The target was a phage head-tail adapter protein from a Chloroflexota bacterium.

Target sequence: MKSGMRLYIKKMIRTYGQSVKRKKRVKHEDNGEVYYTYTDEEPVRGQFSQLTALDQAVNRWGVPVEADYIGTFLPGTEIYEGDLLYIDNAWYEVVNIMYRRTSGEVDYIEVLLRKRK

Starting nanobody (VHH), numbered sequentially like the target: QVQLVESGGGLVQAGGSLKVSCAASGRTFPFNFMAWFRQAPGKEREFVSGINLLGDAYYADSVKGRFTISRDNTKNTVSLQMDSLKPEDTAVYYCAAVALPLFSVSRPEQYGYWGQGTQVTVSS

A model of the two together, with the target as the first chain:
Amino acid sequence: MKSGMRLYIKKMIRTYGQSVKRKKRVKHEDNGEVYYTYTDEEPVRGQFSQLTALDQAVNRWGVPVEADYIGTFLPGTEIYEGDLLYIDNAWYEVVNIMYRRTSGEVDYIEVLLRKRK
Amino acid sequence: QVQLVESGGGLVQAGGSLKVSCAASGRTFPFNFMAWFRQAPGKEREFVSGINLLGDAYYADSVKGRFTISRDNTKNTVSLQMDSLKPEDTAVYYCAAVALPLFSVSRPEQYGYWGQGTQVTVSS
Repeated sequence: MKSGMRLYIKKMIRTYGQSVKRKKRVKHEDNGEVYYTYTDEEPVRGQFSQLTALDQAVNRWGVPVEADYIGTFLPGTEIYEGDLLYIDNAWYEVVNIMYRRTSGEVDYIEVLLRKRK
Repeated sequence: QVQLVESGGGLVQAGGSLKVSCAASGRTFPFNFMAWFRQAPGKEREFVSGINLLGDAYYADSVKGRFTISRDNTKNTVSLQMDSLKPEDTAVYYCAAVALPLFSVSRPEQYGYWGQGTQVTVSS
């Protein structure tokens, strides 16, 4: 069962996924002030789906979160809140991350993405 | 707006066959998972069959070997071929779908999209 879901996700990302540009958010602390910068663009591969109100009504995230896309990544992918992804000619911010498990091991990473202005 | 529309229901004699189909309108990319549920009068809606984006099929024990699910990702359609029908298969059959990978395929609350249903009646 757990190997089945992980294998499905691997194949699904291979077949229906895409590589997108990603900037990692980097936290700095200087003179008591916290600020953020972004790394150079690096590719990251995942499967991305636009969310609708009906998808959000499934209540998969435990709380209502306004998001425009959801991304699905293999376990071990380095992706964190505040990272930026370039999807469909716009930048999206990772606003939530969930590590999905069926039997204890992480089978995939699921992120909620919100469009930057 | 995305809508799921079932077709193909009807009346059939026990031992016969019937094919139900479901088409999604208003959506250009395929659902991650599509499924059939059924509900007989006075009973809870129960999972019948489902199929993921890669074509892996799932069946309730009560229909294994008799029902075959298939999908066409370019048309965003799912079909259920029902053979060796029994009176206990009589129900309204609902098409359901979700854009996300599922943990549990048999729980109706995991699906965000539903059709209005099509009646299947199996007479003895």

All structures and binding outcomes described here were computed rather than measured.

Round 1 assessed N32Y in CDR1, and the binder was predicted to underperform the starting design, which served as the template. N32 had hydrogen-bonded to and packed against Y8 on a target helix. The variant could not be placed reliably, but a bulky ring may have been a poor replacement for the compact amide.

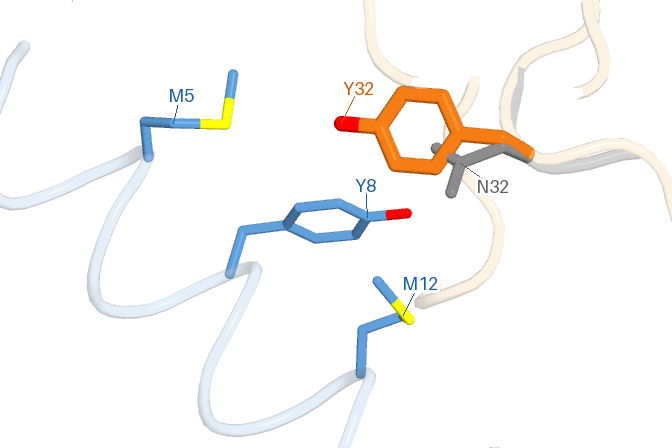
N32Y overlaid on the template's pose near target M5, Y8 and M12, with the old side chain gray, the new one orange and target residues blue. In every panel, a dashed line is a polar contact in that particular model; some don't hold up in repeat predictions, and the text doesn't count them.

Next to the template, the round 2 variant, F103Y in CDR3, was predicted to bind far better. F103 had rested against target R100, T102 and Y108. The tyrosine packed against target M5, T102, D107 and Y108 and hydrogen-bonded to D107 and the R101 backbone. Its hydroxyl probably added polar anchoring while preserving aromatic packing. This variant became the template.

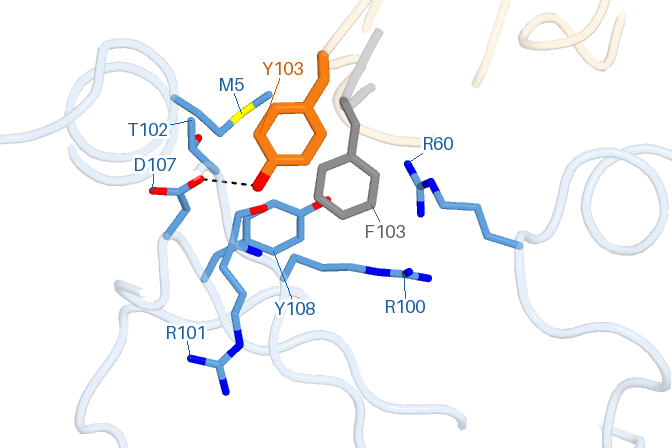
F103Y with target M5, R101, T102, D107 and Y108.

In round 3, L54M in CDR2 yielded a binder expected to grip the target far less firmly than the template. Binder L54 had lain against the helical face formed by target Y8, K11, M12 and Y16. Methionine is also hydrophobic, and with no dependable model of the complex, the size of the loss went unexplained.

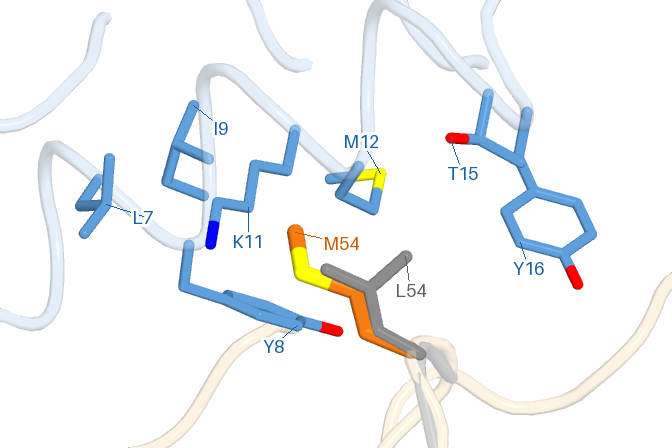
L54M overlaid on the template's pose near target Y8, K11, M12 and Y16.

After L54Y+V98A+L102F in round 4, predicted binding deteriorated sharply. In CDR3, V98 had made no stable target contact and L102 had only grazed target M5. Tyrosine at binder position 54 may have crowded the helix, but the pose was uncertain and the substitutions' effects could not be separated.

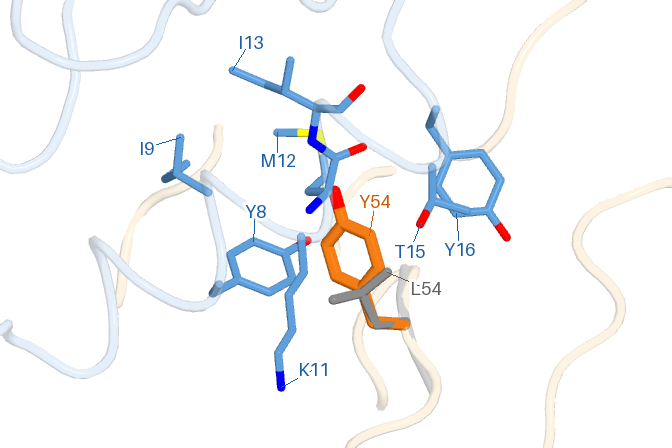
L54Y overlaid on the template's pose near target Y8, K11, M12 and Y16.

Round 5 assessed N32S+L54F+L100I, which was predicted to fall far short of the template. These substitutions altered both the grip around target Y8 and the CDR3 leucine that packed against target R60 and I70. No reliable pose emerged to show which mattered most.

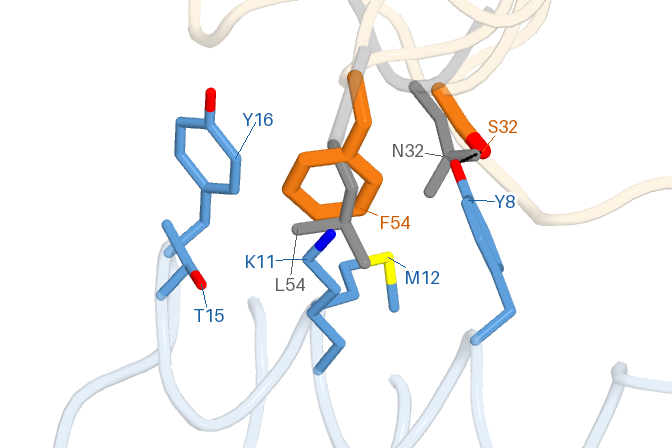
L54F and N32S with target Y8, K11, M12, T15 and Y16.

Compared with the template, the N32K+V98D+L100F variant of round 6 bound far worse in the prediction. It replaced the amide beside target Y8 with a long cation, put an acid in CDR3 and enlarged the residue facing target R60 and I70. The new charges may have been hard to accommodate, although the uncertain model singled out no substitution.

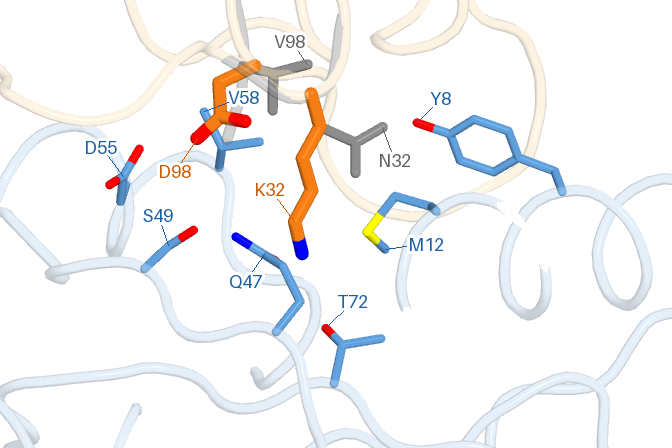
N32K and V98D overlaid on the template's pose near target Y8, M12, D55 and V58.

In round 7, L53F in CDR2 gave a binder with a much weaker predicted grip. L53 had packed against target M12 and Y16. No trustworthy pose was obtained, but a rigid ring may have fitted this helical surface less readily than an aliphatic chain.

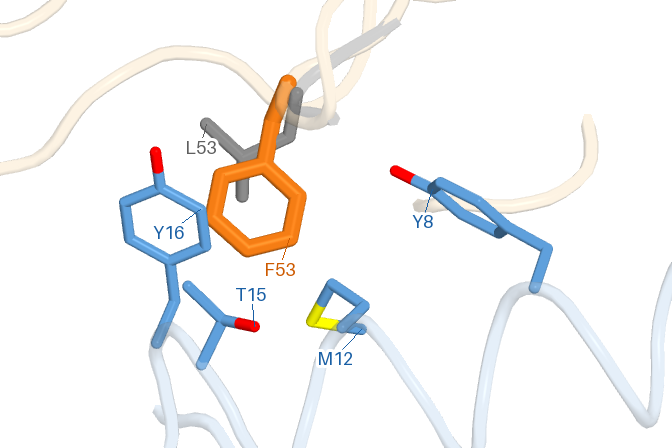
L53F overlaid on the template's pose near target M12 and Y16.

With V98S in round 8, predicted binding improved, and the variant became the template. Neither valine nor serine held a lasting contact with the target, so the contacts did not explain the gain. An indirect effect on the shape of CDR3 was one possibility.

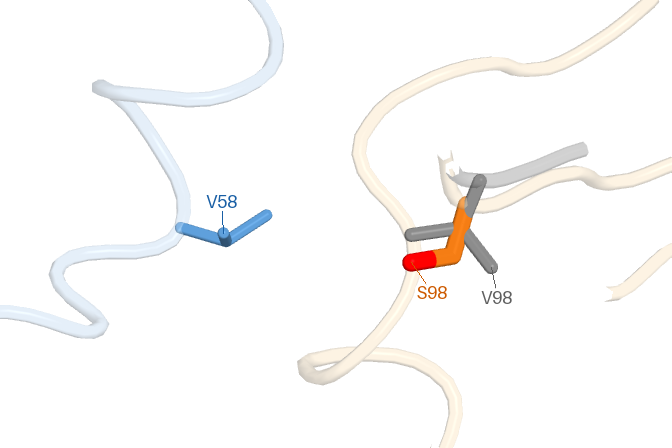
V98S with target V58.

Round 9 assessed F29N+L100R+Y111R, and the binder was predicted to underperform the template. The arginine at binder position 100 gave up packing on target R60 and W61, kept I70, and gained a salt bridge with E110 and a hydrogen bond to the Q56 backbone. It also approached the like-charged target R100. Binder N29 hydrogen-bonded to the target F48 backbone, while binder R111 found no steady partner.

The pose shifted, creating contacts elsewhere but costing binder N32 its packing on target Y8, binder P101 its backbone hydrogen bond to target R60, and binder Y103 its packing on target R100. The new contacts apparently did not offset these losses.

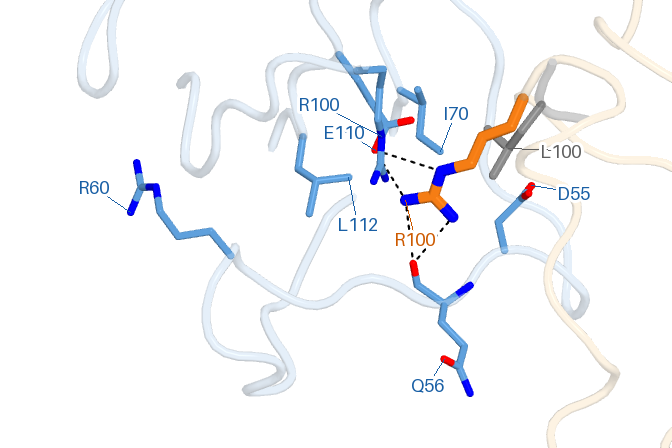
L100R with target Q56, R60, I70, R100 and E110.

Next to the template, the D56N+L102Q+G112A variant of round 10 was predicted to bind far worse. The original residues had only brushed the target: D56 at Y8, L102 at M5 and R60, and G112 at L54 and V58. Such light contacts did not account for the loss of a reliable pose, which may have reflected altered loop conformations.

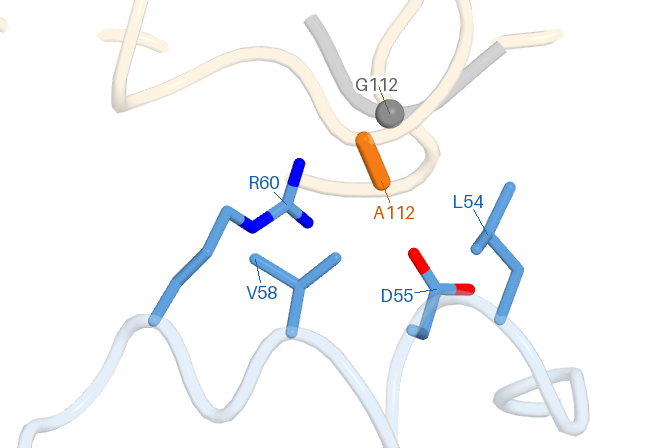
G112A with target L54, D55, V58 and R60.

In round 11, F29W in CDR1 yielded a binder expected to grip about as firmly as the template. F29 had hardly reached target F48, whereas tryptophan packed against target S49, Q50 and Y69. The added contact brought no clear benefit, and the substitution was not kept.

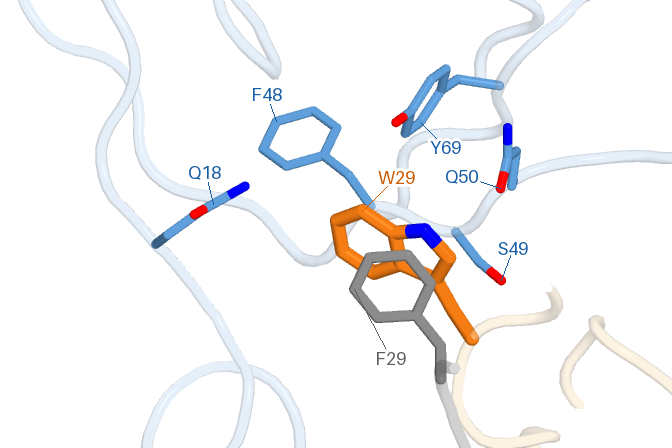
F29W with target F48, S49, Q50 and Y69.

After L53M+L54M+L100F in round 12, predicted binding improved, giving a new template. Binder M53 still packed on target M12 and Y16 and formed a backbone hydrogen bond to Y8. Binder M54 retained the leucine's helical contacts and extended to target T15. Binder F100 kept target R60 and I70, exchanging W61 for L51 and D55.

Flexible methionines and a broader ring plausibly fitted these surfaces more fully, but no single substitution could be credited. L54M alone had been strongly unfavorable, so its effect seemed to depend on the surrounding sequence.

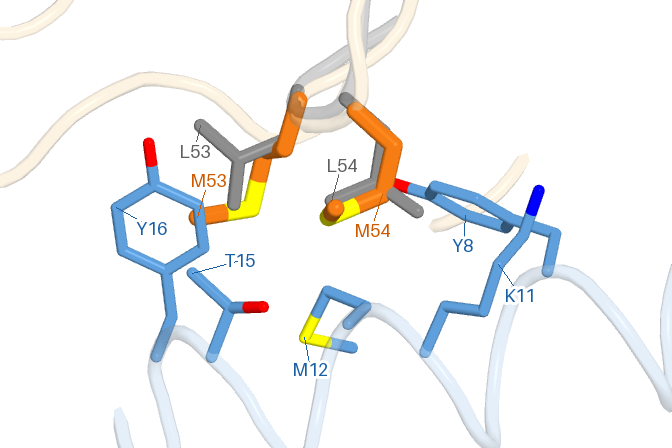
L53M and L54M with target Y8, K11, M12, T15 and Y16.

Round 13 assessed P101T in CDR3, which was predicted to underperform the template. Threonine preserved packing on target M5 and Y108 and the backbone hydrogen bond to R60, but lost I9. Binder N32 also stopped packing on target Y8. Proline's ring probably both filled this site and steadied the loop.

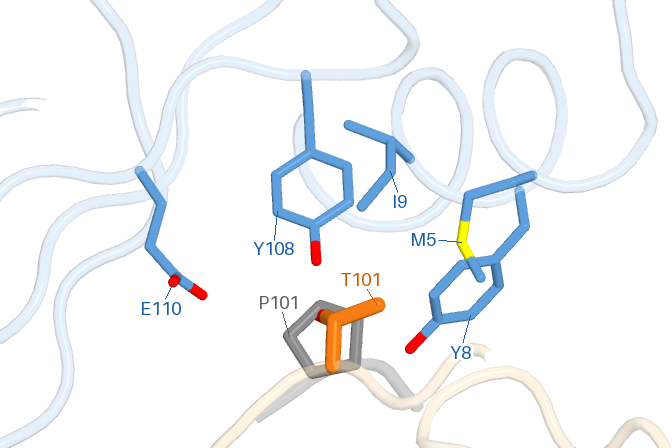
P101T with target M5, Y8, I9 and Y108.

Relative to the template, the D56Q+Y103R+Y113F variant of round 14 bound far worse in the prediction. Binder D56 had been peripheral, but Y103 had hydrogen-bonded to target D107 and the R101 backbone, and binder Y113 to target T52 and D55. Removing both tyrosine hydroxyls was a plausible cause, though the variant had no dependable pose and no substitution was isolated.

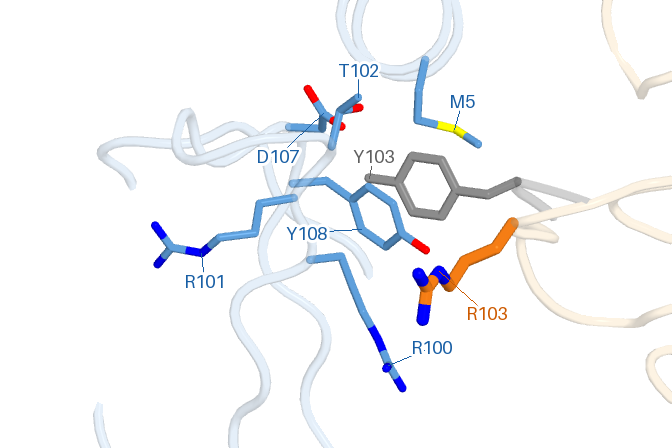
Y103R overlaid on the template's pose near target R100, R101, D107 and Y108.

In round 15, F100R yielded a binder expected to grip less firmly than the template. Arginine again kept target I70 and formed a salt bridge with E110 close to target R100, but surrendered packing on L51, D55 and R60. Binder P101 lost its hydrogen bond to target R60. Lost packing and charge repulsion likely outweighed the salt bridge and new CDR1 contacts with target Q50 and Y69.

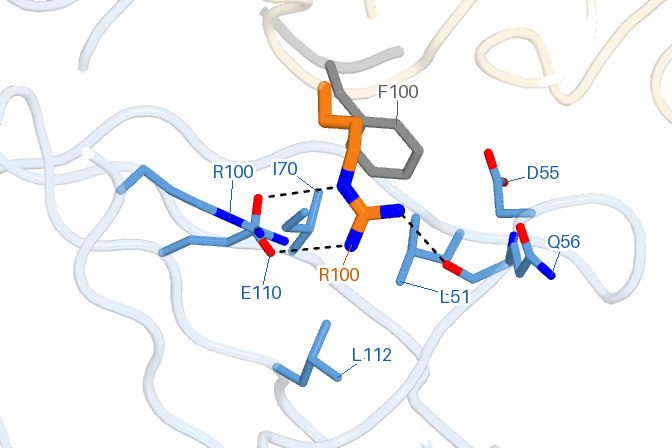
F100R with target L51, D55, I70, R100 and E110.

After F29L+N52Q+G112M in round 16, predicted binding deteriorated greatly. In the template, binder F29 packed on target Q47, binder N52 packed on target Y8, and binder G112 skimmed target L54 and V58. Longer side chains at 52 and 112 may have been hard to fit, but the uncertain pose left the cause open.

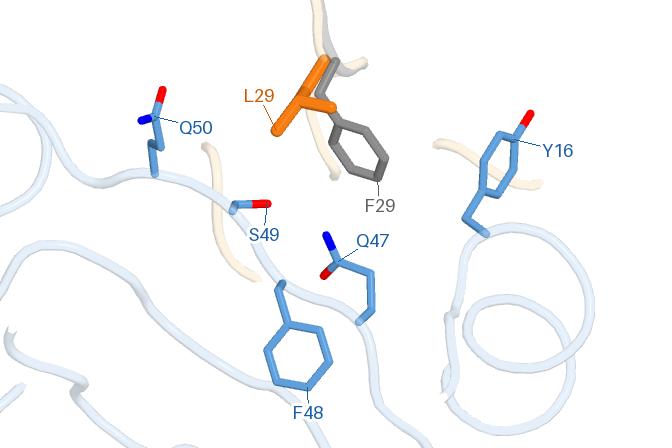
F29L overlaid on the template's pose near target Q47, F48, S49 and Q50.

Round 17 assessed N32S alone, and the binder was predicted to underperform the template. N32 had engaged target Y8 through packing and both backbone and side-chain hydrogen bonds, whereas serine made only glancing contact. Together with round 1, this suggested that asparagine had a suitable reach and polarity for the site.

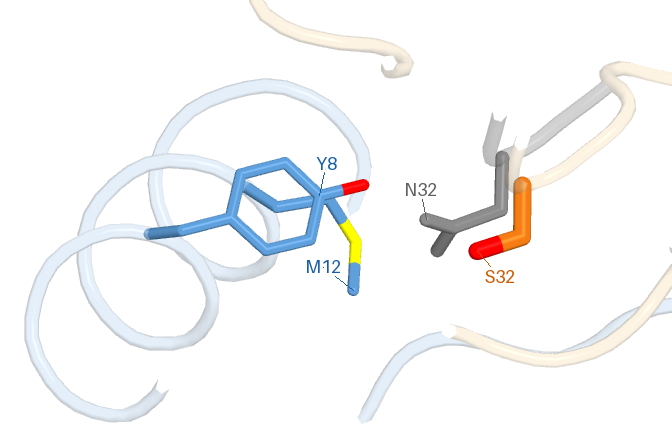
N32S with target Y8 and M12.

The best design overall came from round 12 and carried L53M+L54M+V98S+L100F+F103Y. It had a confidently modelled interface and was predicted to bind far better than the starting nanobody.

Final sequence: QVQLVESGGGLVQAGGSLKVSCAASGRTFPFNFMAWFRQAPGKEREFVSGINMMGDAYYADSVKGRFTISRDNTKNTVSLQMDSLKPEDTAVYYCAASAFPLYSVSRPEQYGYWGQGTQVTVSS

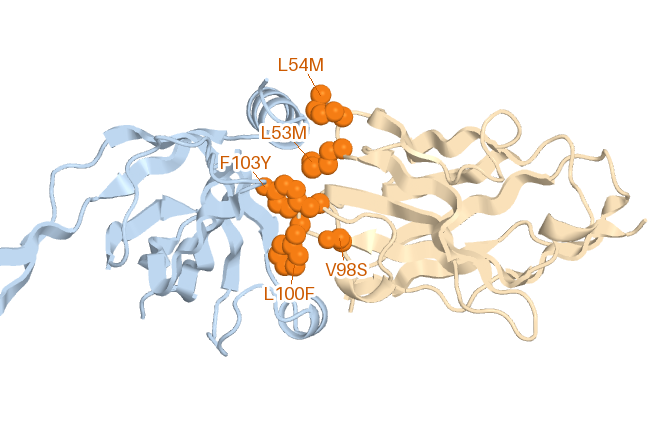
The final complex, with the target pale blue, the binder pale orange and side chains that differ from the start shown as orange spheres.

On the target helix running through Y8, M12 and Y16, the predictions favored asparagine at binder position 32 and aliphatic side chains at 53 and 54, with methionines succeeding in combination with F100. Binder N52 against target Y8, and framework N73 hydrogen-bonding to target Y16, were retained throughout. In CDR3, they favored an uncharged hydrophobic residue at 100 against target R60 and I70, proline at 101 against target M5, I9 and Y108, and tyrosine at 103 to reach target D107 and the R101 backbone. Serine at 98 helped without steady contact, and binder Y113 kept its hydrogen bonds to target T52 and D55, though it was never varied alone.

The predictions disfavored arginine at binder position 100, despite its salt bridge, and every variant with an aromatic residue at 32, 53 or 54, although the rings at 54 were tried only in combinations. A larger ring at 29 offered no clear gain, and lightly contacting loop positions could not be assumed safe to change.